Tuning an Antibody Fv Against a Bacterial PIN Domain Nuclease

The target is a PIN domain nuclease from Bacteria, and the binder is an antibody Fv, a paired VH and VL. PIN domains typically cut RNA. The covered surface is a run of helices and loops with three kinds of ground. One is a greasy patch formed by L11, W12, I14, M45, L54, L56 and I63. Another is a bend from G15 to G21, with P18 and K19 exposed. The third is a scatter of positive charge from K19, R25, K48, K53, R55, K66 and R115.

Everything said here about structure and binding was inferred by computation, not observed in an experiment, so whether any of these designs really binds is unknown.

Binder residues carry the prefix H: (heavy chain) or L: (light chain); residues without a prefix belong to the target. Numbers simply count along each chain as shown, and do not follow an antibody numbering scheme.

Target sequence: MRILLDTHTFLWFIGGNPKLGNYARQVIENTENERLLSVVSLWEMSIKASIGKLRLNLTFPEILSKHIEGNAMKLLHIKPVHLDIVRSLPFHHKDPFDRLIIVQGQSENVLILSRDKVFDTYDKVQRIWEL

Starting design: VH: EVQLVESGGGLIQPGGSLRLSCAASGLDFDFDLMSWVRQAPGKGLEWVSVIDFDEDTYYADSVKGRFTISRDNSKNTLYLQMNSLRAEDTAVYYCARESHTDDSWGQGTLVTVSS VL: DIQMTQSPSSLSASVGDRVTITCQASQDIGEYLNWYQQKPGKAPKLLIYDANRLATGVPSRFSGSGSGTDFTFTISSLQPEDIATYYCQQTYDDPFTFGQGTRLEIK

Co-folded model of the target and the binder:
């Protein structure tokens, strides 16, 4: 499966957080799956760090090496087509990071691994979290 | 191997203040969910406070407004500032990493609040 | 807050007995449940996570089952070193609340 993690799912995975359920963890750990992380998630982390909502000792190059490459995840970049789609996306969310991740799921035709059931309100988005 | 070591416990009078520290090693502290759990003598475990990677904090109602959880990731250290201490705050205080994969508790530090 | 209710509050059993402890959540928590063992004078130790998965190094005589609101912890053949108090904890949402504990003694 091709799986796009949302930001919280990624952070819960690398932190060992119990809010990451058994099924979601098995999906991420299954090396037959293509595990994607959006660059939008790194941007969200950078914004949170700049306003004191995330305290990082690691630099972003170290995060990329240790947690993204170290887990054999692929980084999904923003394409201009994603930006065109997001400007007409229904406002079921107000969070700009989630909105762009949703659009990437739609545009790249990948499953989104997220606990947030609001993702289910969008057309052409397939969210998974538990069996 | 993850190790958590609490310090800062002791005897204090009601109304006093203490700051507990929890030194962590063997983990990536930046992304961890860290908590304080206490156990009064002869009683069960009581969750006290948690701090998430995004600095979101939660407190048990019994300590809200009096206790403050914080952390310094550059020192791999978790803190609990305890103000306006009461006799019912007497307990062993454990720091814990909330993880589904490992046993990640300290050995605890005793706080006794007594006249 | 999600309330966790354990049963029984205490029990006595003989070496070799099958021991069962139950935990009930006040709402559906899926499989977001841990079981801990606390021996006298020691910190709690994680035995079971995600309702049914053994933590590293935990003997196979320990097991967990259940989902939703009703959970069971089992020791298939009680050993002398299993004297402890056992706690469930939900990990579905903050605060990660504990059951009140079950004290286990050897007859």
């Amino acid at each position: 499966m091709r799986i796009l993690l949302d930001t919280h799912t990624f952070l819960w995975f690398i932190g060992g957080n119990p809010k990451l359920g058994n099924y979601a963890r098995q999906v991420i750990e299954n090396t037959e799956n293509e595990r994607l992380l959006s660059v939008v998630s790194l941007w969200e982390m950078s914004i949170k760090a700049s306003i004191g909502k995330l305290r990082l000792n690691l630099t972003f190059p170290e995060i990329l090496s240790k947690h993204i490459e170290g887990n054999a995840m692929k980084l999904l970049h923003i394409k201009p087509v994603h930006l065109d789609i997001v400007r007409s996306l229904p406002f079921h969310h107000k969070d700009p990071f989630d909105r762009l991740i949703i659009v990437q799921g739609q545009s790249e035709n990948v499953l989104i691994l997220s606990r947030d059931k609001v993702f289910d309100t969008y057309d052409k988005v397939q969210r998974i979290w538990e069996l | 191997e993850v190790q958590l070591v609490e310090s800062g416990g002791g005897l204090i009078q009601p109304g006093g203040s203490l700051r507990l520290s929890c030194a962590a090693s063997g983990l990536d502290f930046d992304f961890d969910l860290m908590s304080w759990v206490r156990q009064a003598p002869g009683k069960g475990l009581e969750w006290v406070s948690v701090i998430d990677f995004d600095e979101d904090t939660y407190y048990a109602d019994s300590v809200k407004g009096r206790f403050t959880i914080s952390r310094d990731n550059s020192k791999n250290t978790l803190y609990l500032q305890m103000n306006s201490l009461r006799a019912e705050d007497t307990a062993v205080y454990y720091c814990a990493r909330e993880s589904h994969t490992d046993d990640s508790w300290g050995q605890g530090t005793l706080v006794t609040v007594s006249s | 807050d999600i309330q966790m209710t354990q049963s029984p509050s205490s029990l006595s059993a003989s070496v070799g007995d099958r021991v069962t402890i139950t935990c009930q959540a006040s709402q559906d928590i899926g499989e977001y449940l841990n079981w801990y063992q606390q021996k006298p004078g020691k910190a709690p130790k994680l035995l079971i996570y995600d309702a049914n998965r053994l933590a590293t190094g935990v003997p196979s005589r320990f097991s967990g089952s259940g989902s939703g609101t009703d959970f069971t912890f089992t020791i298939s053949s009680l050993q002398p070193e299993d004297i402890a108090t056992y706690y469930c904890q939900q990990t579905y949402d903050d605060p990660f609340t504990f059951g009140q504990g079950t004290r286990l003694e050897i007859k």

In the starting model, H:F31 and H:F53 sat on the greasy patch. Acidic side chains faced several of the positive ones: H:D28 with K66, H:D52 and L:D94 with K19, H:E55 with R55, and L:D50 with R25. H:E98, L:T91 and L:F96 lay against P18. Each variant below was compared with the current lead, meaning the best design up to that point.

1. The first variant carried the mutation H:L33E, in CDR-H1. Predicted binding was improved, and the variant became the current lead. H:L33 had rested on N17, a polar neighbor for a greasy side chain. H:E33 instead made a hydrogen bond to N17 and a salt bridge with K19. Elsewhere, L:D93 gained a salt bridge with R115, while H:E98 lost its packing on P18 and H:H100 lost contacts with G16. A likely reason for the gain is that a negative charge suits the lysine better than a hydrophobic side chain does.

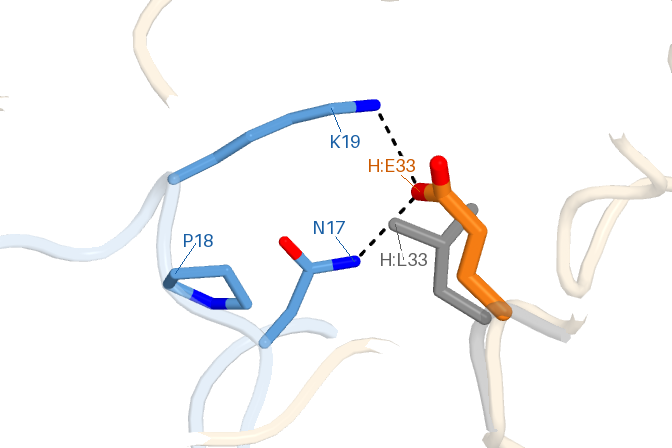
H:L33E in close-up, with the old side chain in gray, the new one in orange, and target residues N17, P18 and K19 in blue. In every panel, a dashed line is a polar contact in that particular model; only those that persist from model to model count as bonds in the text.

2. Next came H:D32Q, one position earlier in CDR-H1. This variant ranked better than the current lead and replaced it. The local contacts do not explain why: both H:D32 and H:Q32 made only slight contact with G15. The one recorded change elsewhere was a loss, the salt bridge between H:D56 and K53. The mutation exchanged a charged side chain for a neutral polar one, but how that helped remains open.

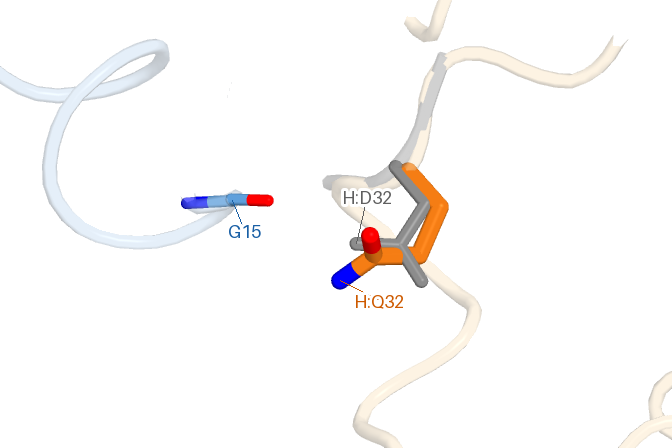
H:D32Q in close-up, with target residue G15.

3. The third variant tested L:E31D, in CDR-L1. Predicted binding was essentially unchanged, so the current lead stayed in place. L:E31 had no lasting contact with the target, and the shorter L:D31 only brushed N22. H:E55 also lost its packing on K53. The mutation kept the negative charge and altered only side-chain length at a position that was hardly engaged, which probably accounts for the flat result.

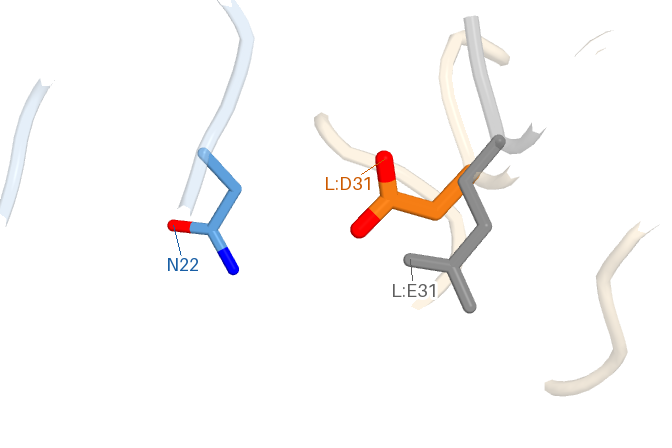
L:E31D in close-up, with target residue N22.

4. H:E55Q, in CDR-H2, removed a charge while keeping nearly the same size. The variant ranked about level with the current lead and was not adopted. H:E55 had packed on K53 and R55 and formed a salt bridge with R55. H:Q55 gave these up for a hydrogen bond from its side chain to the backbone of G52. Meanwhile H:D54 picked up a salt bridge with K48, and H:H100 a backbone-to-backbone hydrogen bond with G16. These new contacts may have offset the lost charge pair.

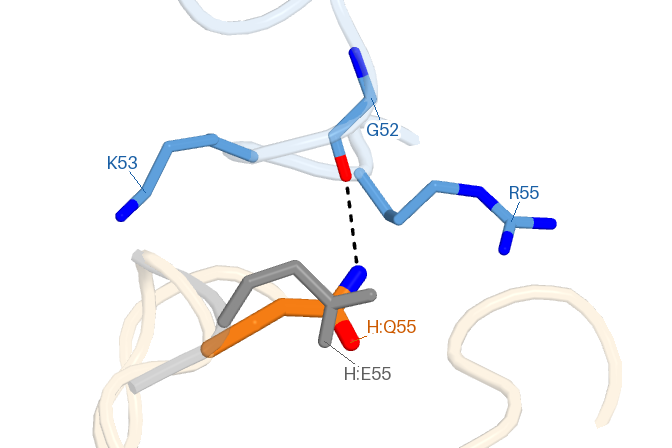
H:E55Q in close-up, with target residues G52, K53 and R55.

5. L:Y92F, in CDR-L3, took away a single hydroxyl group. Predicted binding did not move appreciably, and the current lead was kept. Both L:Y92 and L:F92 packed on R115, and both held a hydrogen bond to it through their own backbone, which the side-chain change left intact. H:D56 regained a salt bridge with K53. The hydroxyl appears to have been dispensable here, since the ring and the backbone bond did not need it.

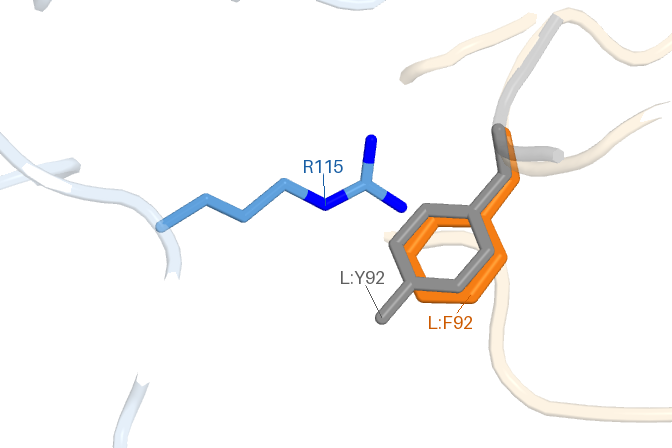
L:Y92F in close-up, with target residue R115.

6. L:T91Y put a large aromatic side chain in CDR-L3, next to the position just described. The variant ranked far worse than the current lead and was dropped. The contact list offers no explanation: L:T91 had packed on P18, and L:Y91 did so too, with no other change recorded. One possibility is that the much bulkier tyrosine was hard to fit in a space that suited a small threonine, but that is an inference from size alone.

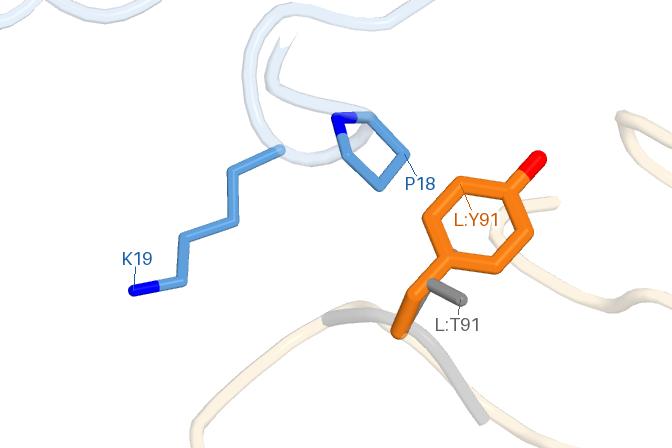
L:T91Y in close-up, with target residues P18 and K19.

7. H:E98F brought an aromatic ring into CDR-H3. Predicted binding was improved, and this variant became the current lead. H:E98 had made only glancing contact with G16, N17 and P18, whereas H:F98 packed firmly on P18. Around it, the side chains of H:R97 and H:S99 gained hydrogen bonds to the backbone of G15 and G16, and H:H100 packed on G21. The salt bridge between L:D50 and R25 was lost. An aromatic ring is a natural partner for a proline, more so than a charged glutamate, which may explain much of the gain.

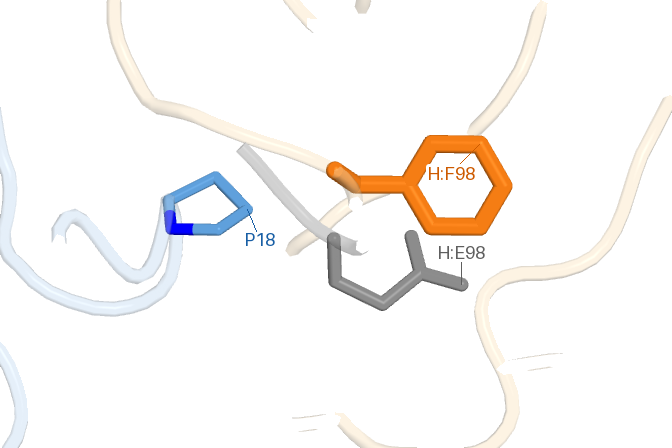
H:E98F in close-up, with target residue P18.

8. L:R53S, in CDR-L2, replaced a long, positive side chain with a short, neutral one. The variant ranked about the same, leaving the current lead as it was. L:R53 had packed on N22; L:S53 had no lasting contact with the target. H:H100 also lost its hydrogen bond to the backbone of L20 and its packing on G21. That these losses cost so little suggests the arginine was contributing little, perhaps because it lay in a region where R25 is also positive.

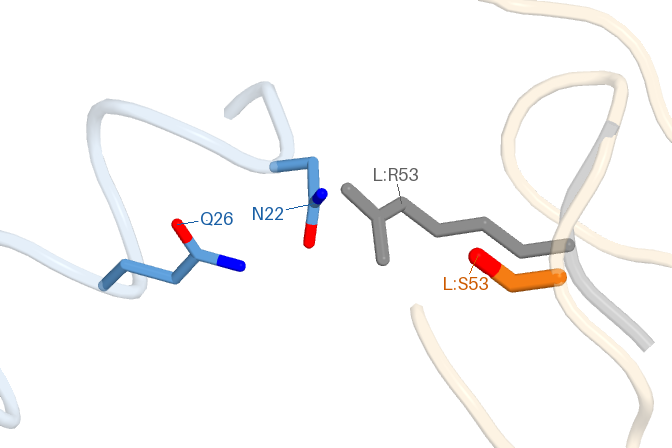
L:R53S in close-up, with target residues N22 and Q26.

9. L:T91V returned to the CDR-L3 position examined in the sixth variant, this time with a side chain close to threonine in size. Predicted binding was unchanged, within the resolution of the ranking, and the current lead remained. L:V91 packed on P18 just as L:T91 had, while H:H100 lost its hydrogen bond to the backbone of L20. The likely reading is that the threonine hydroxyl mattered little and that a small side chain was enough.

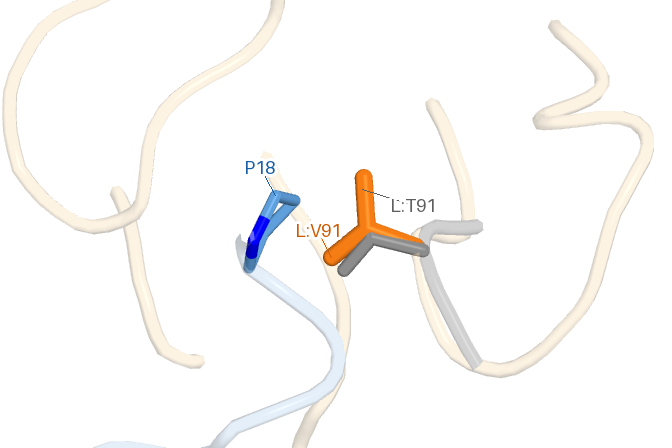
L:T91V in close-up, with target residue P18.

10. H:H100T, in CDR-H3, exchanged an aromatic, hydrogen-bonding side chain for a smaller polar one. It ranked level with the current lead and was not carried forward. H:H100 had bonded to the backbone of L20 and packed on G21 and R25. H:T100 kept its packing on R25, added a hydrogen bond to it, and formed a backbone-to-backbone bond with G16. L:Y32, L:D50 and L:R53 also gained contacts, with K19, R25 and N22 respectively. The new polar contacts plausibly balanced those that were lost.

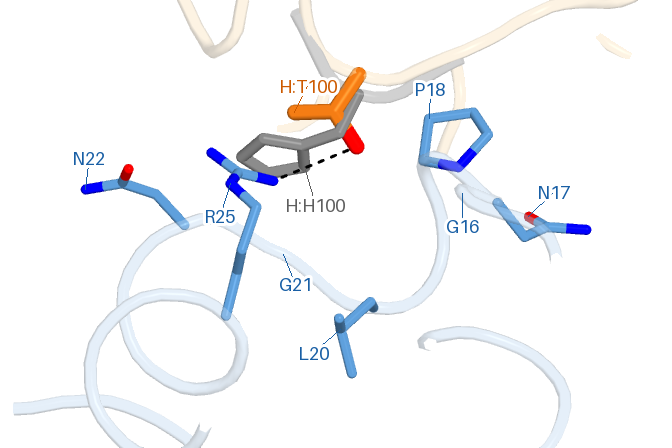
H:H100T in close-up, with target residues G16, N17, P18, L20, G21, N22 and R25.

11. H:D30Y, in CDR-H1, substituted a large aromatic side chain for a small acid. The variant ranked worse, and the current lead stood. H:D30 had packed on L56 and N57 while its side chain made hydrogen bonds to N57 and to the backbone of N57 and L58. H:Y30 packed on all three residues but made none of those bonds. Nearby, H:D28 lost its bond to H67, and H:F31 and H:F53 each gave up a greasy contact, with I63 and W12. The extra packing probably did not repay the lost polar contacts.

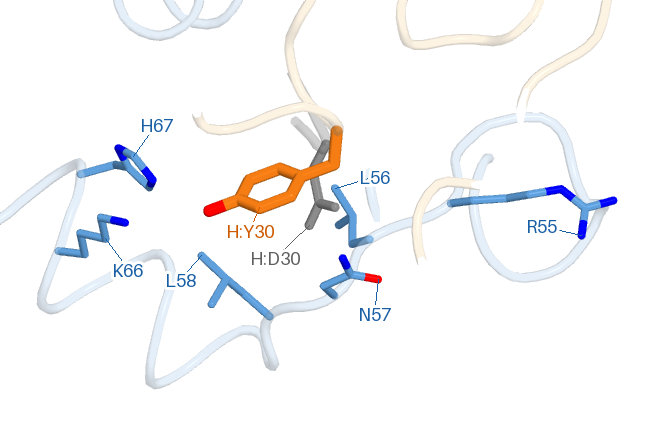
H:D30Y in close-up, with target residues R55, L56, N57, L58, K66 and H67.

12. L:D50F, in CDR-L2, traded an acid for an aromatic ring. Predicted binding was about equal, and the current lead was retained. L:D50 had packed on N22, its earlier salt bridge with R25 already gone from the lead. L:F50 packed on both G21 and N22. L:Y32 gained a hydrogen bond to E130, while H:H100 lost its packing on G21. With no salt bridge left to break, the exchange may simply have swapped one modest contact for another.

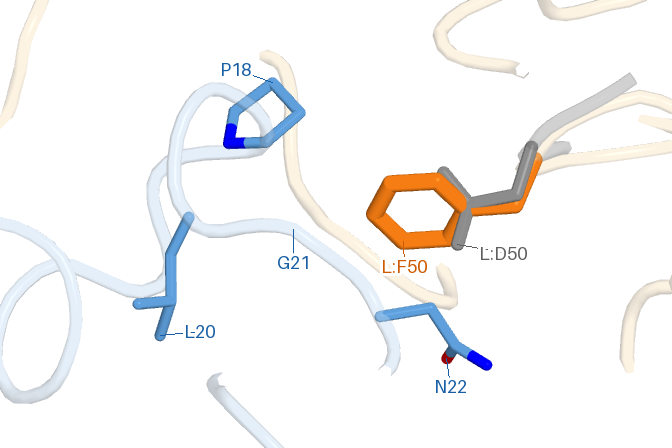
L:D50F in close-up, with target residues P18, L20, G21 and N22.

13. H:T101D, in CDR-H3, introduced a negative charge near R25. The variant ranked about the same as the current lead, which was kept. H:T101 had only grazed R25, and H:D101 made no lasting contact with the target at all, so the possible charge pair did not form in the model. L:R53 gained a hydrogen bond to N22. A charge that does not reach its partner would be expected to add little.

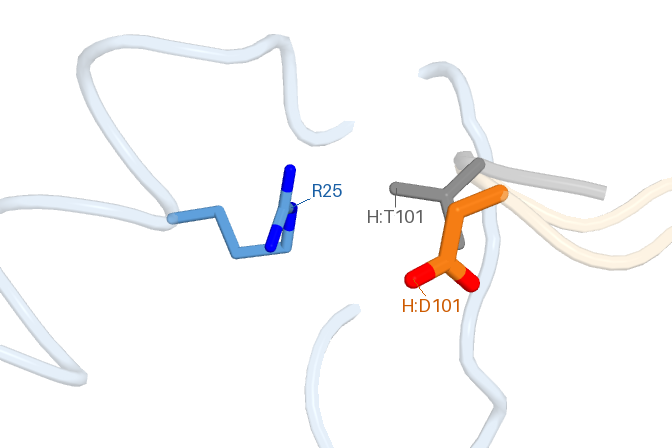
H:T101D in close-up, with target residue R25.

14. H:F98M revisited the CDR-H3 position changed in the seventh variant, swapping the ring for a flexible, still hydrophobic side chain. It ranked worse, and the current lead was unchanged. H:M98 continued to pack on P18, but the hydrogen bonds from H:R97 and H:S99 to the backbone of G15 and G16 disappeared. Hydrophobicity alone therefore did not seem sufficient; the aromatic ring may also have favored the loop arrangement that let its neighbors bond.

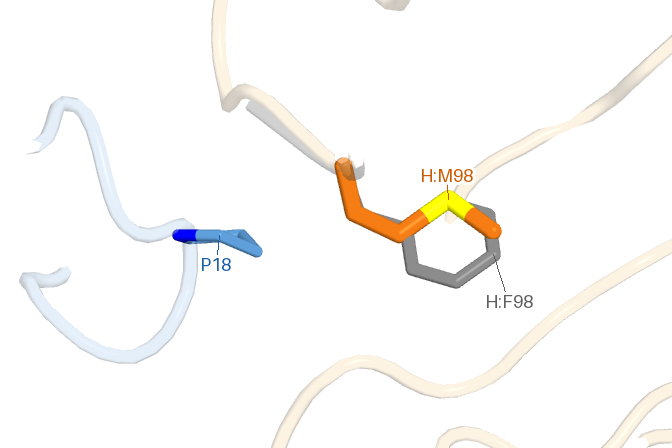
H:F98M in close-up, with target residue P18.

The best design overall was the lead that emerged from the seventh variant, carrying H:L33E, H:D32Q and H:E98F. It ranked far better than the starting design, and its interface was modelled with confidence.

Final design: VH: EVQLVESGGGLIQPGGSLRLSCAASGLDFDFQEMSWVRQAPGKGLEWVSVIDFDEDTYYADSVKGRFTISRDNSKNTLYLQMNSLRAEDTAVYYCARFSHTDDSWGQGTLVTVSS VL: DIQMTQSPSSLSASVGDRVTITCQASQDIGEYLNWYQQKPGKAPKLLIYDANRLATGVPSRFSGSGSGTDFTFTISSLQPEDIATYYCQQTYDDPFTFGQGTRLEIK

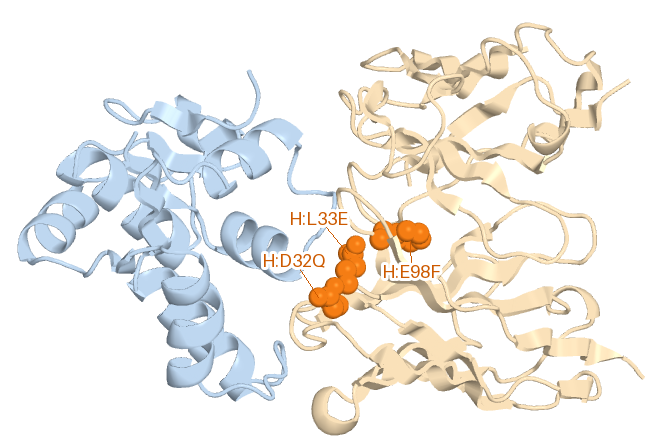
The whole final complex, with the target in pale blue, the binder in pale orange, and the side chains that differ from the start as orange spheres.

What does this target want from a binder? The predictions favor acids placed where they reach its positive side chains. H:E33 is the tested case, pairing with K19. H:D52 and L:D94 also meet K19, H:D28 meets K66, and L:D93 meets R115, but those four were never varied, so their value is inferred from contacts alone. An acid that misses its partner, as at H:101, is not expected to help, and the charge at H:55 seemed replaceable by a neutral polar group.

At P18, the predictions favor an aromatic ring at H:98, ahead of both glutamate and methionine, and a small side chain at L:91, where threonine and valine ranked alike and tyrosine is best avoided. H:30 favors a compact acid that can hydrogen-bond to the N57 and L58 stretch over a bulky tyrosine. The greasy patch is filled by H:F31 and H:F53, also untested, which look sensible to keep aromatic.

Glutamine at H:32 is favored over aspartate, for reasons the contacts leave unclear. Finally, L:31, L:50, L:53, L:92 and H:100 each tolerated the one mutation tried there, which makes them reasonable places to adjust other properties, with any new change checked afresh.